# Recognition of an Anaeromyxobacter response regulator receiver protein by a minibinder

The target, a response regulator receiver protein from Anaeromyxobacter (possibly one domain of it): MQAVQPPSTTPEARDPARARPLVLHVEDDEATRYLVARLLTRGGFDVVGAATGREALARLEDRPDAIVLDVKLPDITGFQLCRHLRGDPRSASVPIIHLSASHPLPEDQRYGLAVGADAYLVHPVDGAVLTETLRRLMDRSTGHPPPPQAG

The starting binder, 82 residues long: QRRNYEFRRRLIKRFVDLLRKYEGSDADDEELEKQLDKILEEFRDEAESEIDNEEYRKEIKRFIRFLRKLMIDEIRDIRRRR

Here is the predicted structure of the unmutated complex.
């Protein structure tokens, strides 16, 4: 079976009642949450925000299609949160991206991937890079392993 | 790294505060762009005077260009929604 149209479509939502995929963005800085939500909305995603790891876990009830984590959070690190998300059946297979301004080093990136993230991006990030990364990861979650992140 | 992180958070906050003020007022696009350019110039000047690391200064300048483009796109979207 072949597609009638070339692939460039928005990734499909896990919840069939949603028209656009839902991204949970976990970031304690309110202004940064606002900016990233604008970038993701332009990329064809709906966004729900969480300011803490605890709030992020509560937001799993919304069944996000992907999760974007800052590493620096007020209650736990984004690395610790990523580990918890991989252990929770609601989110174990959901694409996770670390998006960090505070932890830019190669060892941070290696650790983030080791605890379960599918990608590691460092601010400043172009909105197109963020949304293209999300699309690739969501497409691969339908039966393909995510590619390893190149250093 | 901590200085880069703190600088960016301050810049982002000033930028977002301006966008929200614009959404809550009848200010036109020209006035918002003027106020944004003033904010970006203040931060560019701060980076030149306070930051000795050339690579960090380049990163800040790239970030400022990124924010200017984002704001222009946001102004256009806000106007289309009205």
């Amino acid at each position: 079976m072949q597609a009638v149209q070339p692939p460039s479509t928005t990734p499909e939502a896990r919840d069939p009642a949603r028209a656009r995929p839902l991204v949970l963005h976990v970031e304690d800085d309110e202004a940064t949450r606002y900016l990233v939500a604008r970038l993701l909305t332009r990329g064809g995603f709906d966004v729900v925000g969480a300011a803490t790891g605890r709030e992020a876990l509560a937001r799993l009830e919304d069944r996000p299609d992907a999760i974007v984590l800052d590493v620096k959070l007020p209650d736990i690190t984004g690395f610790q949160l990523c580990r918890h998300l991989r252990g929770d059946p609601r989110s174990a297979s959901v694409p996770i991206i670390h998006l960090s301004a505070s932890h830019p080093l190669p060892e941070d990136q290696r650790y983030g991937l080791a605890v379960g993230a599918d990608a590691y991006l460092v601010h400043p990030v172009d909105g197109a890079v963020l949304t293209e990364t999300l699309r690739r990861l969501m497409d691969r979650s339908t039966g393909h392993p995510p590619p390893p992140q190149a250093g | 790294q901590r200085r880069n992180y703190e600088f960016r958070r301050r810049l982002i906050k000033r930028f977002v505060d301006l966008l929200r003020k614009y959404e809550g007022s009848d200010a036109d696009d020209e006035e918002l762009e003027k106020q944004l350019d003033k904010i970006l110039e203040e931060f560019r000047d701060e980076a030149e005077s306070e930051i000795d690391n050339e690579e960090y200064r380049k990163e800040i300048k790239r970030f400022i260009r990124f924010l200017r483009k984002l704001m222009i796109d946001e102004i256009r979207d806000i106007r289309r929604r009205r």

The site on the target centres on a helix bearing Ala31, Tyr34, Leu35 and Leu39. Acidic Asp28, Asp29 and Glu30 lie at one end and basic Arg38 and Arg42 toward the other, with loops carrying Lys72, Ala101, Ser102, His123 and Pro124 alongside. The binder covers this surface with its first and third helices.

Every structure and binding effect described here is predicted by computation, not measured. Each mutant is compared with its parent, the best design up to that point.

## R9A

R9A, in the binder's first helix, comes out behind in the prediction. Arg9 packs against the target's Asp29 and forms a salt bridge with it, whereas alanine makes no lasting contact. A long, positive side chain appears to suit this acidic loop.

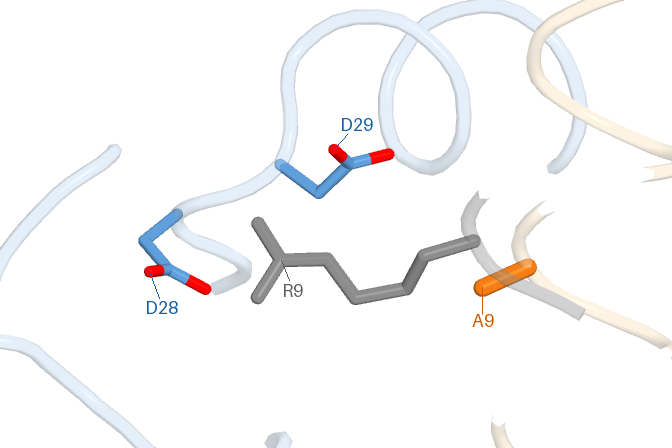
R9A near the target's Asp28 and Asp29, with the old side chain gray, the new one orange and target residues blue. In every panel, a dashed line is a polar contact in that particular model; the discussion ignores those that don't recur across predictions.

## R20H

With R20H, predicted binding is greatly reduced. Arg20, in the first helix, pairs with the target's Glu30 and lies against Tyr34. Histidine, shorter and mostly uncharged, keeps neither contact, and the mutation does not show which loss matters more.

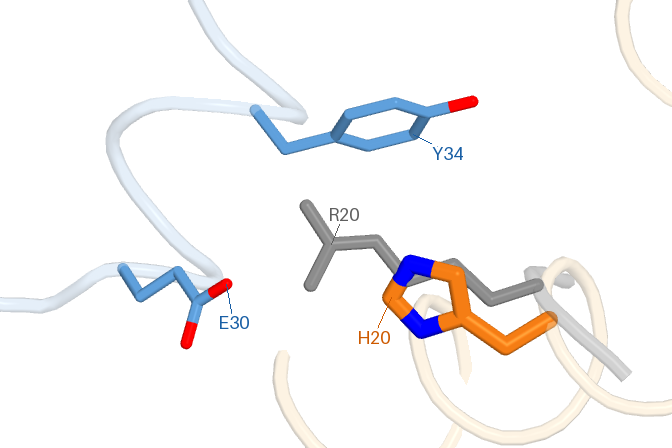
R20H beside the target's Glu30 and Tyr34.

## F66L and E74R

The third-helix double mutant F66L/E74R ranks worse. Leu66 meets the target's Pro124, where phenylalanine met Leu39. Arg74 gives up the glutamate's salt bridges to the target's Arg38 and Arg42 and places a positive charge near Arg38. Charge reversal is a plausible cause, although the two effects cannot be separated.

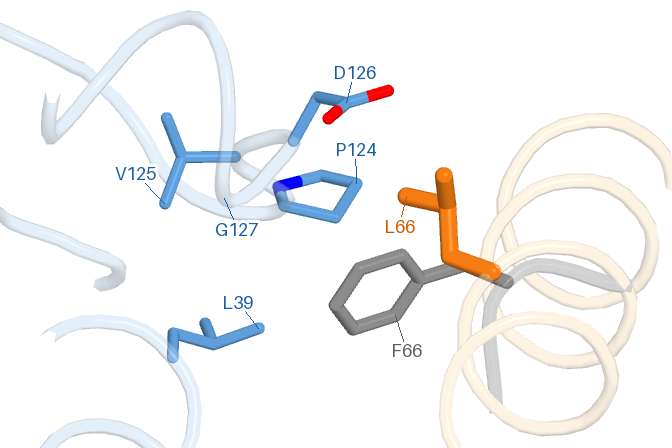
F66L with the target's Leu39 and the stretch from Pro124 to Gly127.

## F66G

The modelled interface improves with F66G, and this mutant becomes the parent. The ring's contact with the target's Leu39 disappears, and glycine only grazes Pro124. Elsewhere, the binder's Phe63 gains packing against His123, and its Asp77 against Arg42. Removing bulk may let the third helix settle more favorably.

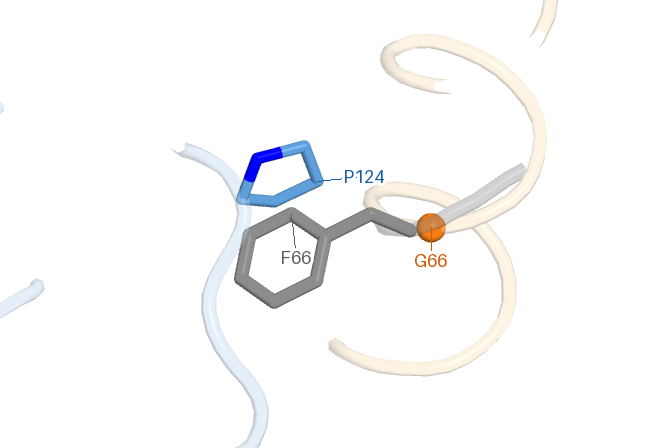
F66G near the target's Pro124, with the old binder superimposed on the new pose.

## V16R

V16R ranks far worse. Val16, in the first helix, fits against the target's Ala31 and Tyr34, but the arginine mutant cannot be placed on the target with confidence. A large, charged side chain probably has too little room in this nonpolar spot.

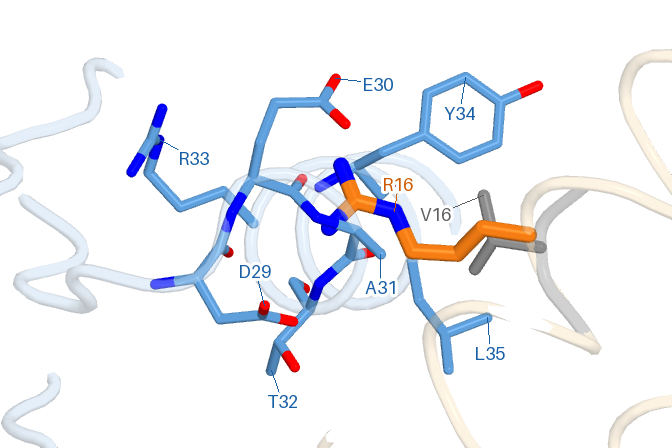
V16R laid onto the earlier design's pose, beside target residues Asp29 to Leu35.

## L19D and D77S

Together, L19D and D77S come out far behind in the prediction. In the first helix, Asp19 replaces leucine's packing on the target's Arg38 with a salt bridge, and it packs against and hydrogen-bonds to Tyr34. In the third, Ser77 loses touch with Arg42. The binder shifts, and its Glu23 loses its bonds to Tyr34 and Arg38. The new polar contacts thus largely replace existing ones, but neither mutation can be blamed alone.

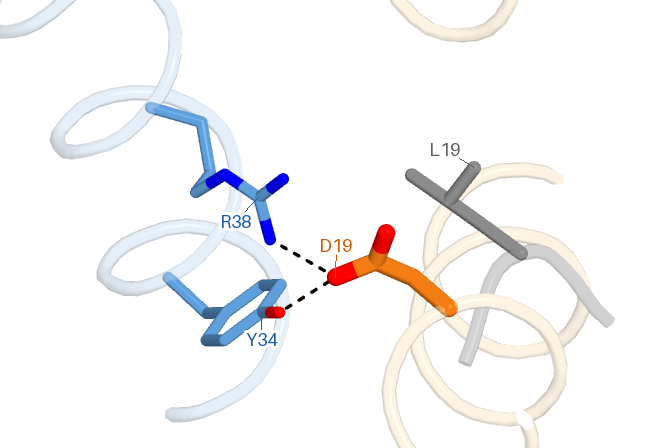
L19D with the target's Tyr34 and Arg38.

## Y5R and D77Y

Predicted binding is improved by Y5R with D77Y, and both are carried forward. Tyr5, early in the first helix, packs on the target's Lys72 and Ser102; arginine keeps the Lys72 contact and adds a salt bridge to Asp28. Tyr77 rests against Arg42 as aspartate did, now offering an aromatic face, a common partner for arginine. Either mutation could supply the gain, which comes even though the binder's Arg9 loses its salt bridge to Asp29.

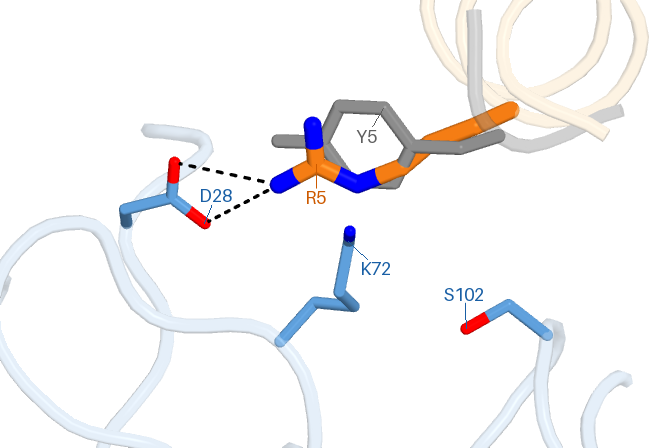
Y5R among the target's Asp28, Lys72 and Ser102.

## M71F

M71F leaves predicted binding essentially unchanged and is not kept. Met71, in the third helix, only brushes the target's Leu35, and phenylalanine finds no steady partner. A hydrogen bond appears between the binder's Arg62 and the backbone of the target's His123, without evident benefit.

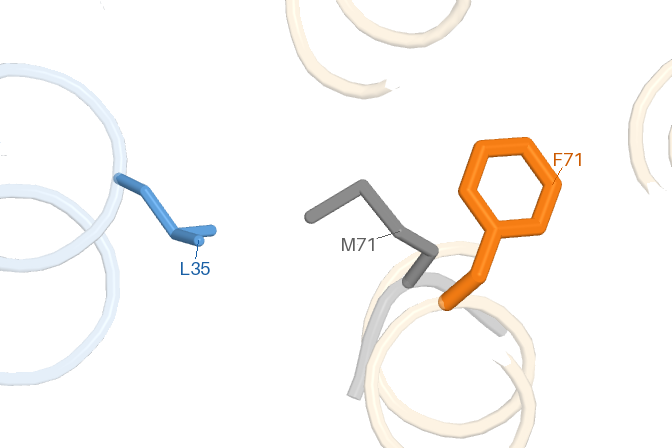
M71F near the target's Leu35.

## F63W and D73F

The modelled interface deteriorates when F63W is combined with D73F, both in the third helix. Phe63 contacts the target's His123 and Pro124, while the larger tryptophan retains only Pro124. Phe73 packs on Arg42, removing a charge near the target's Asp126 but also a backbone hydrogen bond with Arg42. The binder's Leu70 trades Leu35 and Leu39 for Pro124 and Val125, suggesting that the added bulk disturbs the helix's fit.

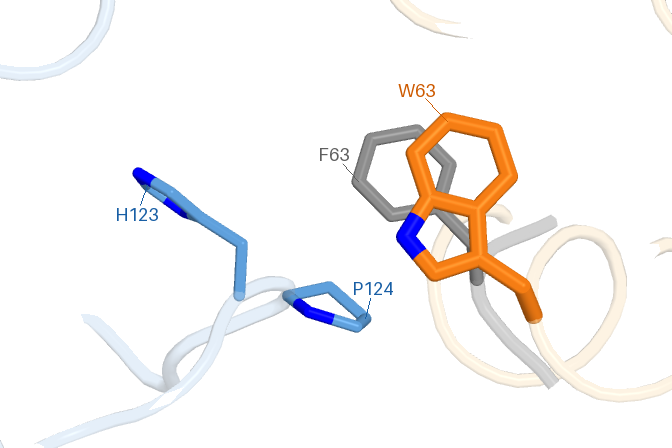
F63W against the target's His123 and Pro124.

## I12T

I12T comes out ahead in the prediction and becomes the new parent. Threonine packs on the target's Ala31 just as isoleucine did, and the binder's Arg9, one turn away in the first helix, recovers its salt bridge to Asp29. A smaller, more polar residue may be better suited to the border of the acidic loop.

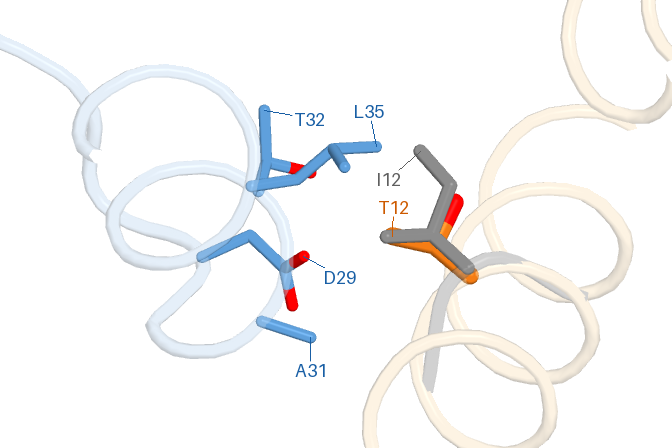
I12T with the target's Asp29, Ala31, Thr32 and Leu35.

## L70I and M71F

The pair L70I and M71F ranks level with the parent, which is retained. In the third helix, Ile70 preserves leucine's contacts with the target's Leu35 and Leu39 but not Pro124. Neither residue at position 71 engages the target, so the main hydrophobic packing is much as before.

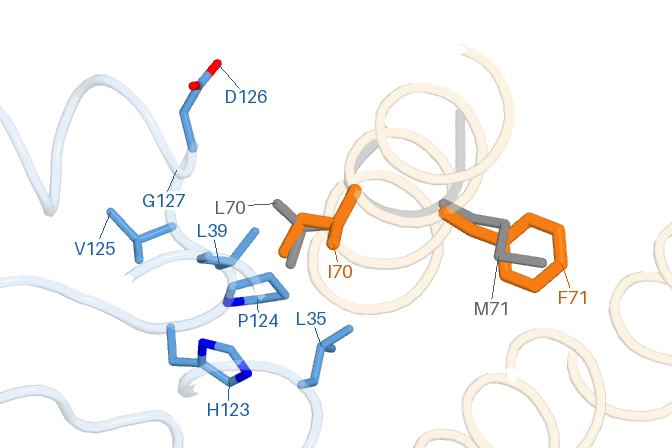
L70I and M71F with the target's Leu35, Leu39 and His123 to Gly127.

## M71F on the Thr12 parent

M71F alone again makes no appreciable difference to predicted binding. Neither methionine nor phenylalanine holds a contact with the target, so the ring presumably has nothing to contribute to the interface.

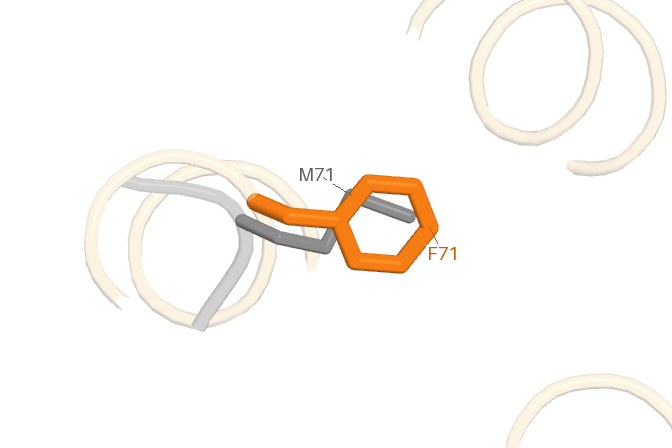
M71F, with no target residue near enough to be drawn.

## R20K and E59P

Predicted binding holds steady with R20K and E59P, and neither is adopted. Lys20 loses the salt bridge to the target's Glu30 but still lies against Tyr34. In the third helix, Pro59 gives up only glancing contacts with Ala101 and Ser102. Set beside R20H, this suggests that a long, positive chain reaching Tyr34 matters more than the salt bridge, unless the proline masks a loss.

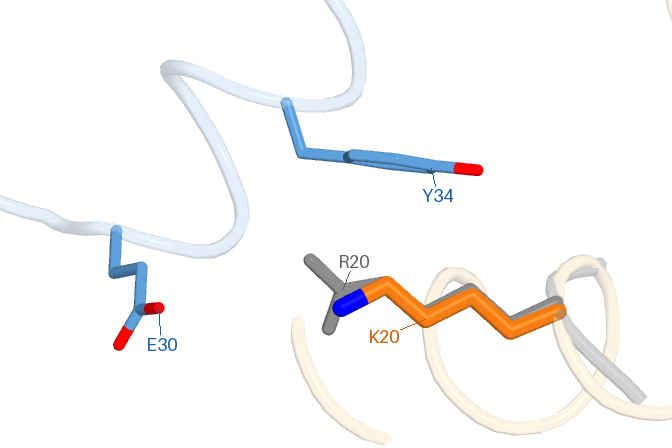
R20K beside the target's Glu30 and Tyr34.

## E59A and F63M

The mutant carrying E59A and F63M ranks far worse. Position 59 stays marginal, skimming the target's Pro124 instead of Ala101 and Ser102. In this parent, Phe63 spans Ala101 and Pro124, whereas flexible methionine reaches only Pro124. Since Glu59 was replaced without apparent cost in the previous mutant, loss of the ring is the likelier cause, though it is not tested alone.

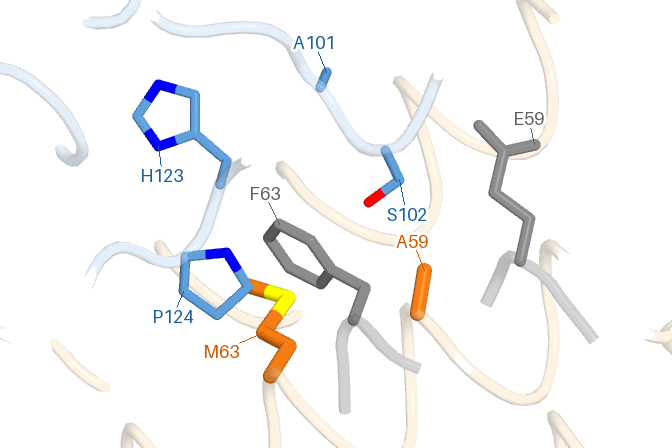
F63M and E59A with the target's Ala101, Ser102, His123 and Pro124.

## L70I

By itself, L70I neither gains nor loses appreciably in the prediction, and leucine stays. Isoleucine touches the target's Leu35, Leu39 and Pro124 and adds Val125. This hydrophobic patch seems to accept either isomer.

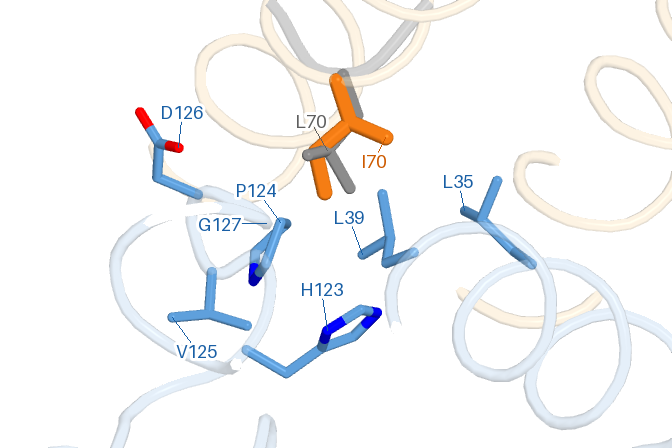
L70I against the target's Leu35, Leu39 and His123 to Gly127.

## E23I

With E23I, predicted binding is about the same, and the parent stands. Glu23, in the loop after the binder's first helix, hydrogen-bonds to the target's Tyr34 and pairs with Arg38; isoleucine only grazes them. Such bonds at the rim may be worth little because water competes for the same groups.

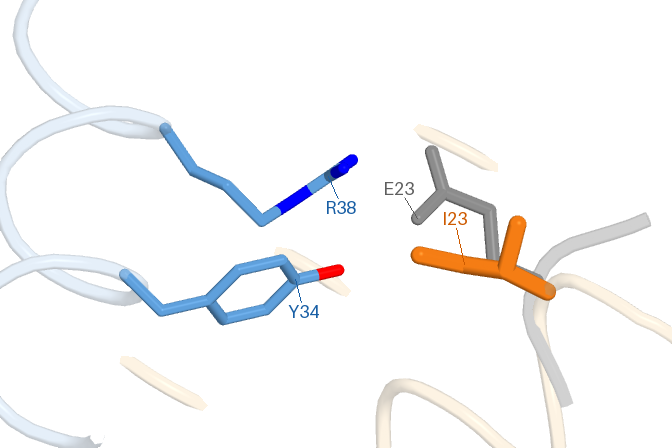
E23I near the target's Tyr34 and Arg38.

## V16Q and F63R

The modelled interface deteriorates sharply with V16Q and F63R. Gln16 keeps the target's Tyr34 but loses Ala31. Arg63 keeps Ala101, leaves Pro124 and forms salt bridges with the target's Glu27 and Asp70. The binder shifts, and its Arg5 lets go of Asp28 and Lys72. The new ion pairs apparently cannot offset making two nonpolar positions polar, though each mutation's share is unknown.

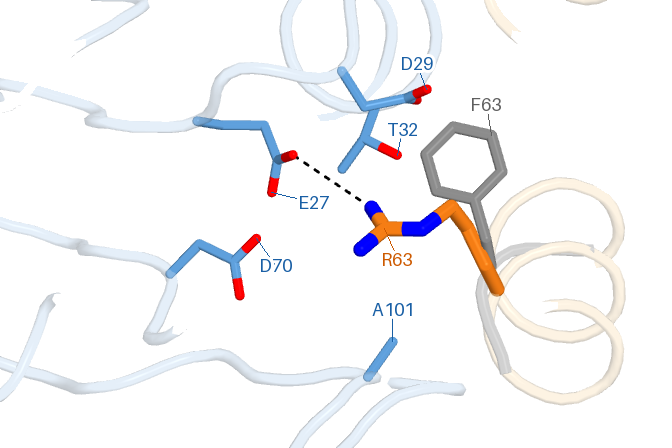
F63R with the target's Glu27, Asp29, Thr32, Asp70 and Ala101, the old binder superimposed on the new pose.

## The resulting design

The best design carries Y5R, I12T, F66G and D77Y. It ranks far better than the starting binder, and its interface is predicted with confidence.

Its sequence: QRRNREFRRRLTKRFVDLLRKYEGSDADDEELEKQLDKILEEFRDEAESEIDNEEYRKEIKRFIRGLRKLMIDEIRYIRRRR

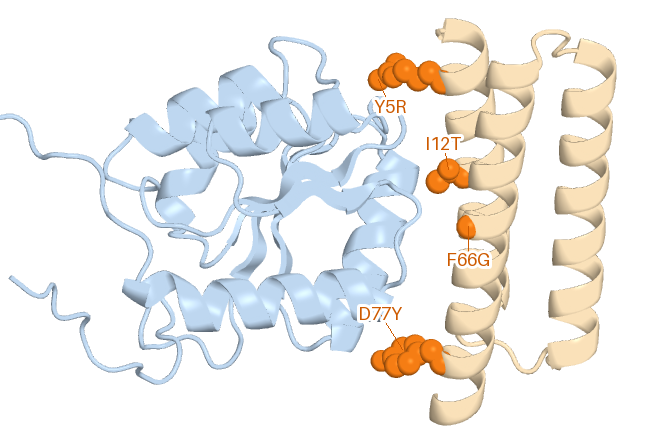
The final complex, with the target pale blue, the binder pale orange and side chains that differ from the start as orange spheres.

## What this target wants from a binder

The predictions favor a closely fitted nonpolar centre on the binder: compact valine at 16 against the target's Ala31 and Tyr34, leucine or isoleucine at 70 on Leu35 and Leu39, and phenylalanine at 63 across Ala101 and Pro124. Every replacement at 63 ranks worse, though always alongside another mutation. Smaller residues are preferred nearby, with threonine at 12 and glycine at 66.

Around this centre, they favor complementary charge. The binder's Arg5 and Arg9 face the target's Asp28 and Asp29, arginine or probably lysine at 20 lies along Tyr34, and Glu74 meets Arg38 and Arg42. Tyr77 rests on Arg42, although its benefit is seen only together with Arg5. Binder positions 23 and 71, and probably 59, tolerate the changes tried.

The predictions argue against short side chains at 9 and 20 and bulky polar ones at 16. On evidence from double mutants, they also disfavor positive charge at 74 and new salt bridges gained at the expense of nonpolar packing at 19 or 63.